The target was a polymerase beta nucleotidyltransferase domain-containing protein from Puniceicoccales, and the sequence used may be just one domain of it. The site lay mostly on helices toward its C-terminal end, with an adjoining strand and loop.

Target sequence: MSFPKLSNFFEQQSDVCVAFLFGSRARGEAKASDWDFAVCFNGMPGSRLDDLARLERLRAALASVLSSREDCIDLVDLKRAPLNLCITVAEEGEILKGAETLELFRFYQRAWSLQEEFHFRKVNGL

Starting binder, a 65-residue minibinder: MESAKERIRREIREIWLKYPDDPPAAADAFLSLFASLPSEDLRELFKDPGFSMAFKFIRHFRKRQ

The predicted pose of the binder on its target:
Amino acid sequence: MSFPKLSNFFEQQSDVCVAFLFGSRARGEAKASDWDFAVCFNGMPGSRLDDLARLERLRAALASVLSSREDCIDLVDLKRAPLNLCITVAEEGEILKGAETLELFRFYQRAWSLQEEFHFRKVNGL
Amino acid sequence: MESAKERIRREIREIWLKYPDDPPAAADAFLSLFASLPSEDLRELFKDPGFSMAFKFIRHFRKRQ
Repeated sequence: MSFPKLSNFFEQQSDVCVAFLFGSRARGEAKASDWDFAVCFNGMPGSRLDDLARLERLRAALASVLSSREDCIDLVDLKRAPLNLCITVAEEGEILKGAETLELFRFYQRAWSLQEEFHFRKVNGL
Repeated sequence: MESAKERIRREIREIWLKYPDDPPAAADAFLSLFASLPSEDLRELFKDPGFSMAFKFIRHFRKRQ
């Protein structure tokens, strides 16, 4: 599945280093109405409120590009997301930006490491 | 005695740890490992996140745009 319009949009977002589409649209479900995106921002993290403001501005811009309501766009900051959501994105996400980057490698390395720690604890009853 | 699945999991772990800041080298090592395995075995292995993350990484890392 290809999303060139979304890839072009994220290429213009200089503060985003990695972007994925995930959820029902990445799985190709015919009756999907929501858009689920996950991003990594480059640079130093701001305050939590500054980071949320960045997400809200990005969500509004995505809604405009997709001709969609903002409440149909879900946008996740991968550096702040819960472990299970990071693993879900790693497993089923369609990449929109960040090919050939160290940031993409570190995302998958972190997802792998967290899953292996969870597996180790489960097998050993911890 | 280590099973084939356990050996492959260990080899994947060793690659992740050997190249912590060298994505092209890690990708090449993962590709070499997966090329040594029958396709049927790969499909079953990639249902387990301990194996699939390396495959997903390679697939997306080499995708330009």

Every structure and binding outcome described here was computed, and none was measured. In the starting model, binder helices 1, 2 and 4 met a surface where the target's aromatic F105, Y108 and W112 lay among charged residues such as E91, R106 and E116.

## Design 1: position 61

Introducing F to Y at position 61 was predicted to improve binding. In binder helix 4, F61 had rested against the target's loop residue E100. Y61 kept that contact, reached T101 and formed a backbone-to-backbone hydrogen bond with E100. That bond does not involve the added hydroxyl, so tyrosine may have helped by seating the helix end better against this polar loop. The mutation was carried forward.

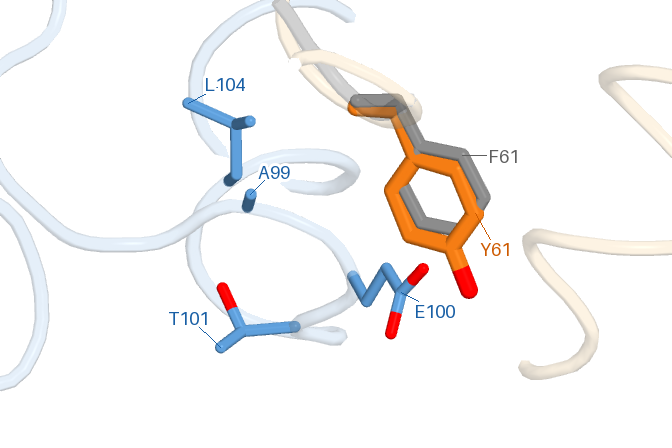
F to Y at position 61, with the old side chain gray, the new one orange, and target residues A99, E100, T101 and L104 blue. Here and below, any dashes link polar atoms that lie close in one sampled model; some don't hold up in repeat predictions, and the text doesn't count them.

## Design 2: position 16

Given W to M at position 16, predicted binding dropped sharply. From binder helix 1, W16 had lain against the target's F105, Y108, Q109 and W112, with a backbone hydrogen bond to Q109. The methionine variant could not be placed reliably on the target. A slender, flexible chain probably could not replace the broad indole ring, and W16 stayed.

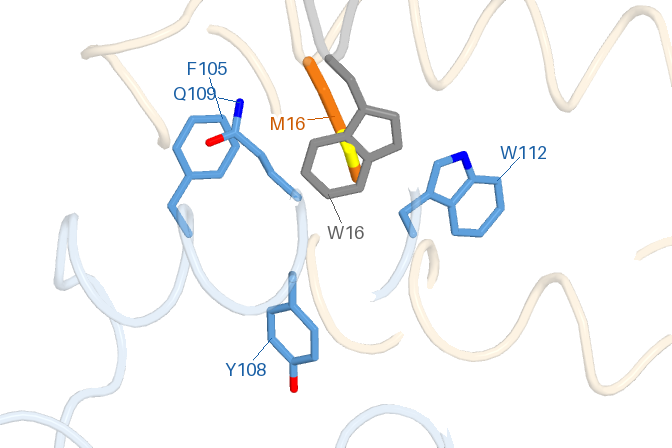
W to M at position 16, with target residues F105, Y108, Q109 and W112.

## Design 3: position 56

With K to Y at position 56, the modeled complex held about as well as before. K56, in binder helix 4, had touched the target's E91 and Y108 and hydrogen-bonded to the E91 backbone. Tyrosine gave up the bond but kept both contacts and added A90. Extra packing may have offset the lost bond, and the mutation was not adopted.

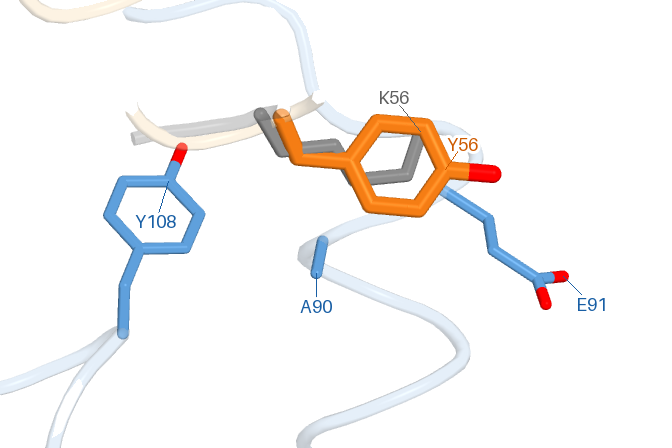
K to Y at position 56, with target residues A90, E91 and Y108.

## Design 4: positions 9 and 19

This design combined R to E at position 9 with Y to R at position 19, and the pair appeared in the model to impair binding severely. R9, in binder helix 1, had formed a salt bridge with the target's E116 and leaned on H119, whereas E9 made no lasting contact. Binder loop position 19 only grazed the target's F105 with either residue. Placing an acid near E116 was the likelier cause, although it was not tested alone. Both mutations were discarded.

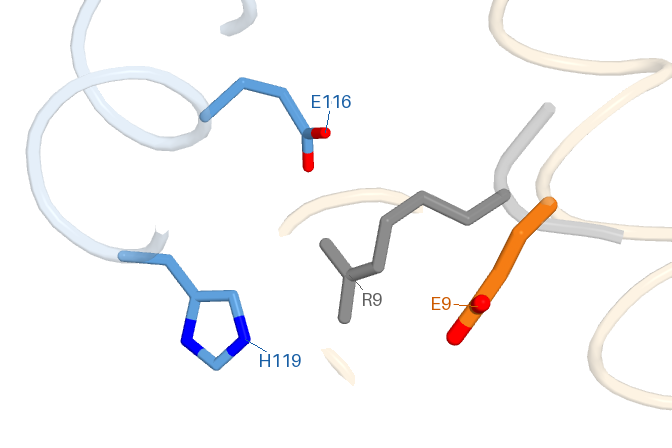
R to E at position 9, with target residues E116 and H119.

## Design 5: positions 23 and 26

Judged against the best design so far, the variant with P to D at position 23 and A to G at position 26 had a far looser predicted hold. In binder helix 2, P23 had covered the target's L102 and F105, and A26 had also touched F105. No dependable bound arrangement emerged. Aspartate is costly to bury against nonpolar groups, and glycine removes a methyl group and destabilizes helices, so either could have been responsible. Neither was kept.

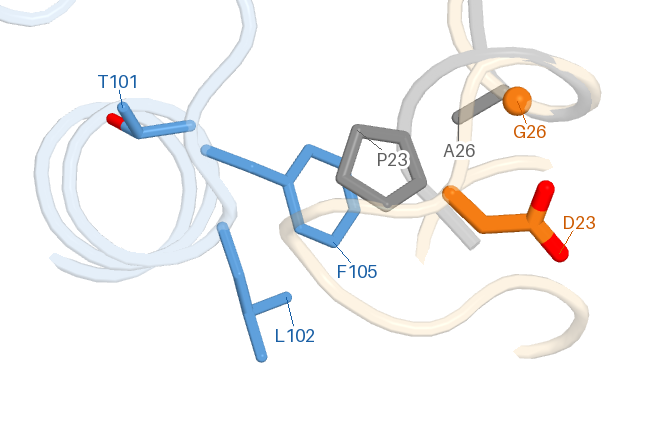
P to D at position 23 and A to G at position 26, with the variant laid onto the earlier design's pose beside target residues T101, L102 and F105.

## Design 6: positions 9 and 49

When R to Y at position 9 and P to F at position 49 were introduced together, binding was predicted to weaken greatly. Binder R9 had paired with the target's E116, and P49 in helix 4 had sat against the target's Q115. The model could not settle on a binding position. Tyrosine cannot form the salt bridge, and phenylalanine may have been too bulky, but their effects could not be separated. Both were rejected.

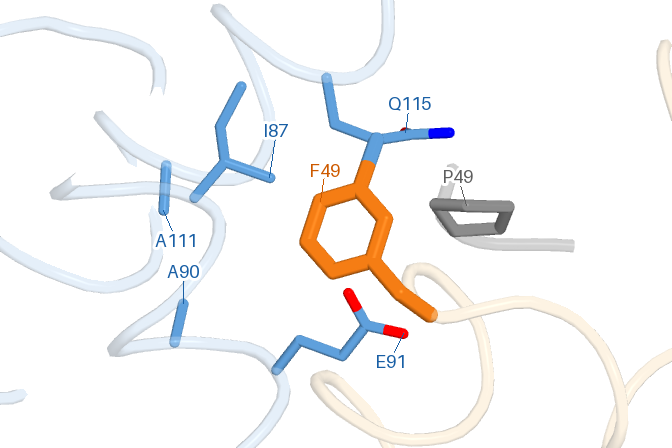
P to F at position 49, with target residues I87, A90, E91, A111 and Q115.

## Design 7: position 57

With F to Y at position 57, predicted binding stayed about level. F57, in binder helix 4, had packed against the target's F105 and Y108, and tyrosine added L104. However, binder Y61 lost its bond to the target's E100 and its contact with T101. Gains and losses may have canceled, and F57 remained.

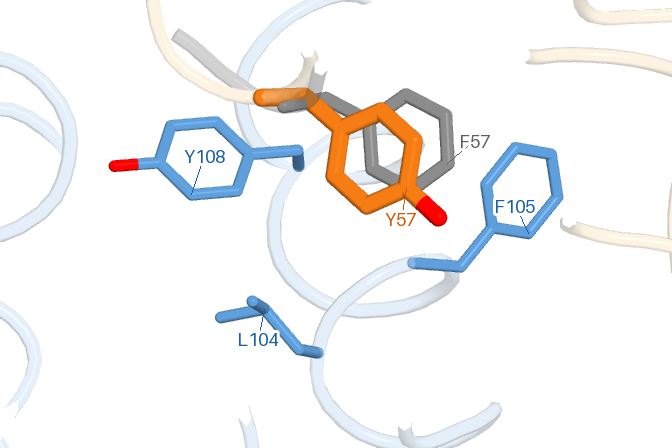
F to Y at position 57, with target residues L104, F105 and Y108.

## Design 8: position 53

Owing to M to Y at position 53, the modeled complex weakened greatly. From binder helix 4, M53 had nestled among the target's A90, A111 and W112. Tyrosine kept these, reached Y108 and hydrogen-bonded to E91 and Q115, yet farther along the helix Y61 lost its bond to the target's E100 and K63 left the target's I95. The large ring may have displaced the helix, outweighing the local gains. It was not retained.

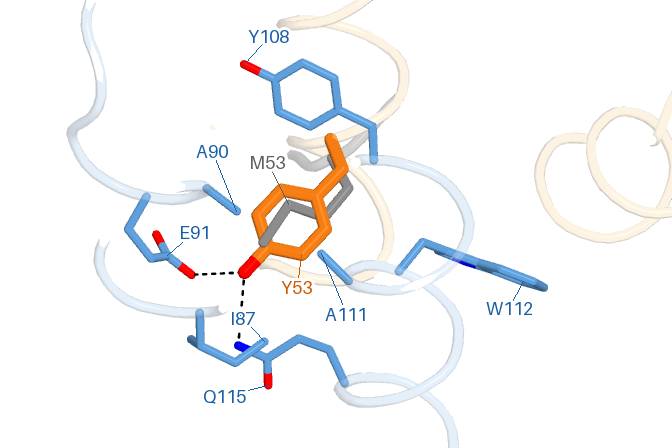
M to Y at position 53, with target residues I87, A90, E91, Y108, A111, W112 and Q115.

## Design 9: position 53

The mutation modeled here was M to I at position 53, and it appeared to enhance binding. Isoleucine preserved methionine's contacts with the target's A90, A111 and W112 and added Y108, with no losses elsewhere. A compact, less flexible hydrocarbon side chain probably filled this nonpolar hollow without the crowding suspected for tyrosine. I53 joined Y61 in the best design so far.

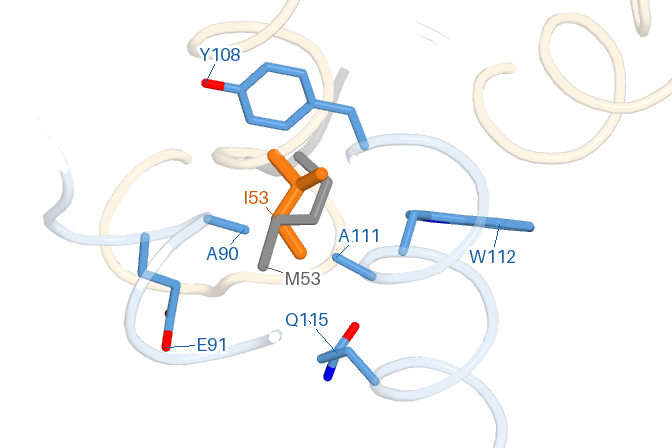
M to I at position 53, with target residues A90, E91, Y108, A111, W112 and Q115.

## Design 10: position 61

Compared with the best design so far, the variant with Y to F at position 61 had a looser predicted grip. Phenylalanine still touched the target's E100, but the backbone hydrogen bond and the T101 contact disappeared. This reversal of the first mutation showed that the preference for tyrosine persisted alongside binder I53, so Y61 stayed.

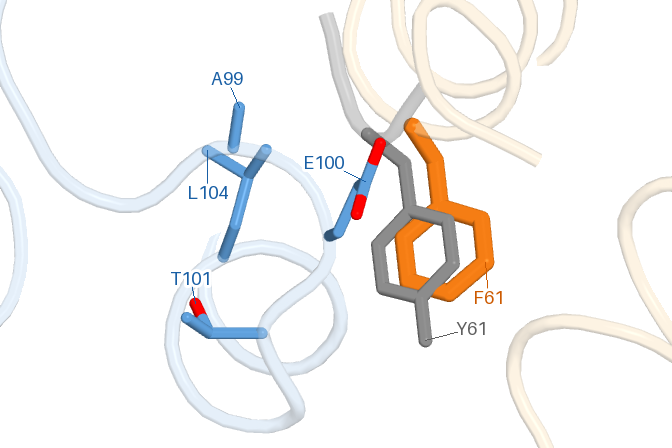
Y to F at position 61, with target residues A99, E100, T101 and L104.

## Design 11: position 61

Introducing Y to K at position 61 was predicted to weaken binding markedly. Tyrosine had packed against the target's E100 and T101, but lysine only brushed E100, despite its opposite charge, and the backbone bond was gone. Binder K63 also lost the target's I95. This position seemed to need a ring's flat surface more than a positive charge, and lysine was discarded.

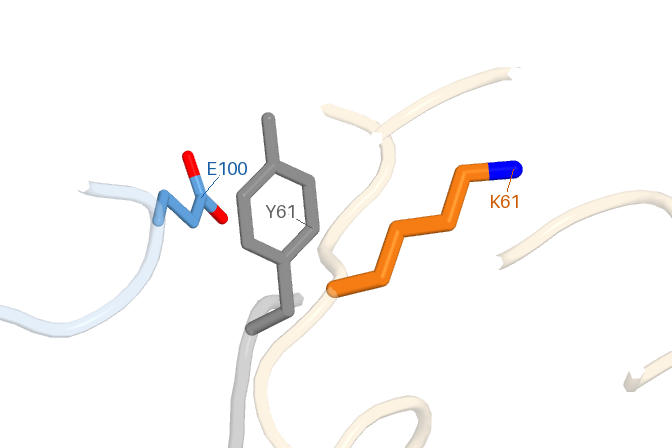
Y to K at position 61, with the old binder laid onto the new pose beside target residue E100.

## Design 12: position 16

Given W to M at position 16, now in the binder carrying I53, predicted binding fell steeply. Tryptophan had still spanned the target's F105, Y108, Q109 and W112, and methionine again left the complex without a trustworthy structure. Better packing by helix 4 apparently could not compensate, so W16 was retained.

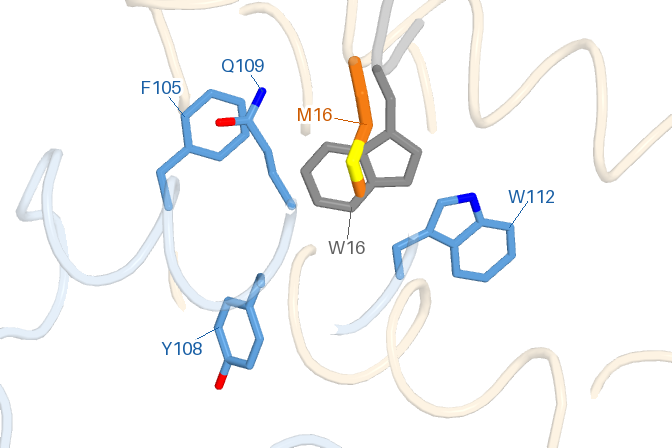
W to M at position 16, with target residues F105, Y108, Q109 and W112.

## Design 13: positions 56 and 60

Owing to K to R at position 56 together with H to A at position 60, the modeled complex strengthened. Arginine kept lysine's hydrogen bond to the target's E91 backbone and packed against A90 and E91 instead of Y108. Alanine, also in binder helix 4, lost histidine's hydrogen bond to Y108 but touched both that ring and the target's I95. Binder Y61 now reached the target's L104, and K63 formed a salt bridge with the target's E94. The helix may have settled closer, though neither mutation could be credited alone. Both were carried forward.

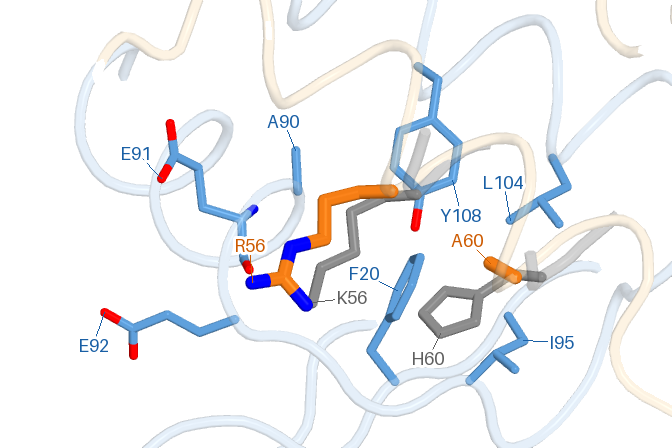
K to R at position 56 and H to A at position 60, with target residues F20, A90, E91, E92, I95, L104 and Y108.

## Design 14: position 57

This model carried F to W at position 57, which appeared to impair binding. Like tyrosine earlier, tryptophan added the target's L104 to F105 and Y108 while costing binder Y61 its bond to E100 and its contact with T101. This time binder A60 also lost Y108. The still larger ring may have disturbed its neighbors more than it contributed, and F57 stayed.

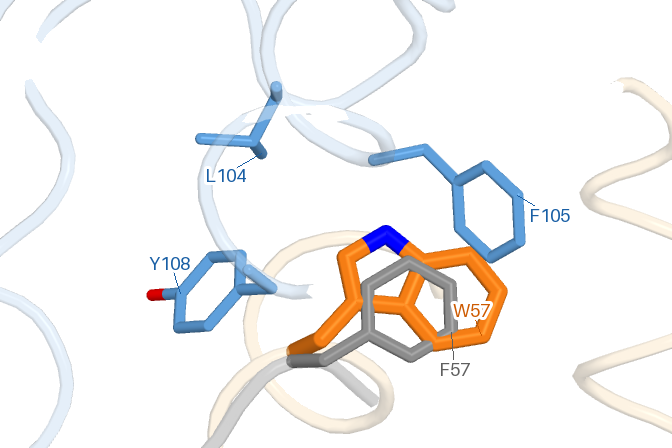
F to W at position 57, with target residues L104, F105 and Y108.

## Design 15: position 12

Against the best design so far, the variant with I to Q at position 12 had a much looser predicted hold. Both residues, in binder helix 1, only skimmed the target's W112, so direct contacts did not explain the result. Farther away, binder S52 lost its hydrogen bond to the target's E91. Isoleucine may have supported the binder's own fold, and it was kept.

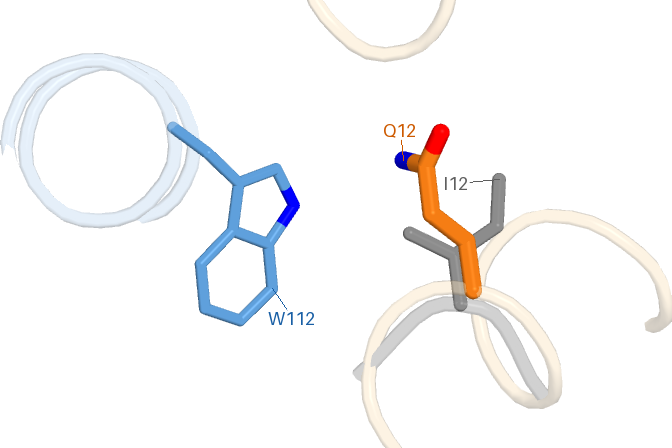
I to Q at position 12, with target residue W112.

## Design 16: position 56

Introducing R to V at position 56 was predicted to weaken binding greatly. Valine touched the target's E91 and Y108 but lost arginine's A90 contact and its bond to the E91 backbone. Binder A60 and Y61 also lost interactions. Tyrosine had earlier been tolerated without that bond, so valine's short reach or poor helix propensity may have mattered more. R56 remained.

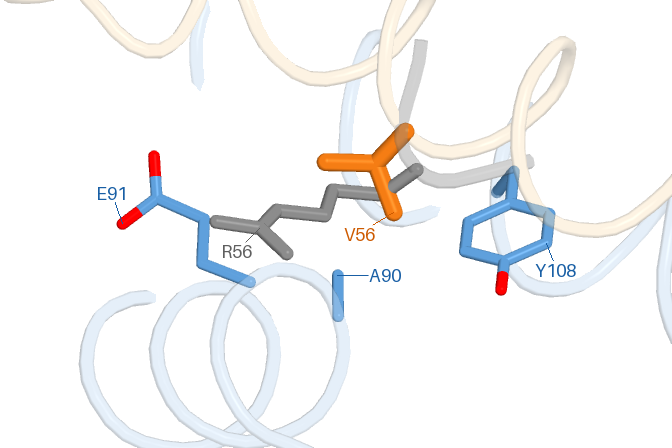
R to V at position 56, with target residues A90, E91 and Y108.

## Design 17: positions 52 and 57

Given S to G at position 52 and F to R at position 57, predicted binding dropped sharply. In binder helix 4, S52 had hydrogen-bonded to the target's E91, and F57 had lain against the target's F105 and Y108. The variant yielded no convincing complex. Losing the hydroxyl, loosening the helix or putting a charge on the aromatic patch could each have contributed. Neither mutation was adopted.

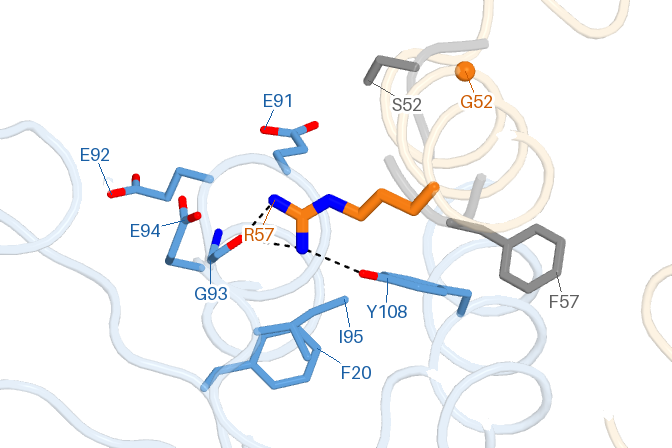
S to G at position 52 and F to R at position 57, with target residues F20, E91, E92, G93, E94, I95 and Y108.

## What the predictions favored

The best design overall was design 13, which differed from the start by M to I at position 53, K to R at position 56, H to A at position 60 and F to Y at position 61. Its interface was modeled confidently, and its predicted binding was far better than that of the starting binder.

Final binder: MESAKERIRREIREIWLKYPDDPPAAADAFLSLFASLPSEDLRELFKDPGFSIAFRFIRAYRKRQ

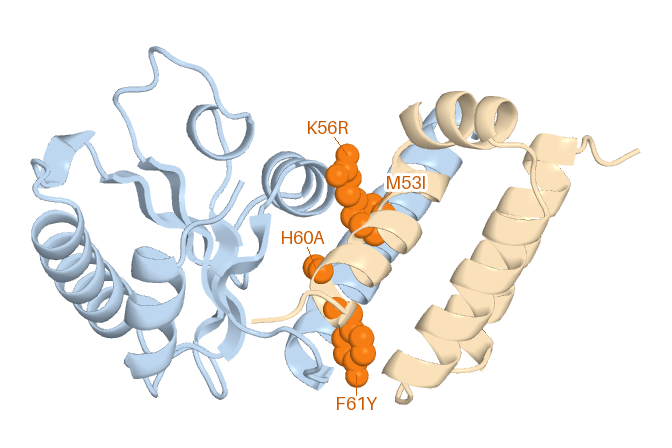
The whole final complex, with the target pale blue, the binder pale orange and the side chains that differ from the start as orange spheres.

The predictions favored a nonpolar center over the target's F105, Y108 and W112: tryptophan at binder position 16, a compact hydrophobic residue at 53 and phenylalanine at 57, where tyrosine was also tolerated. Along helix 4 they favored a long side chain at 56, best as arginine paired with alanine at 60, and tyrosine at 61 against the target's E100 loop. Binder R9 opposite the target's E116, P23 and A26 against its F105, and P49 and S52 beside its E91 also appeared worth keeping, although these were changed only in paired mutations.

The models disfavored methionine at binder position 16, oversized rings at 53 or 57, valine at 56, lysine at 61 and polar glutamine in place of I12. Added contacts at one position were not enough when they came at the expense of the fit along the rest of the helix.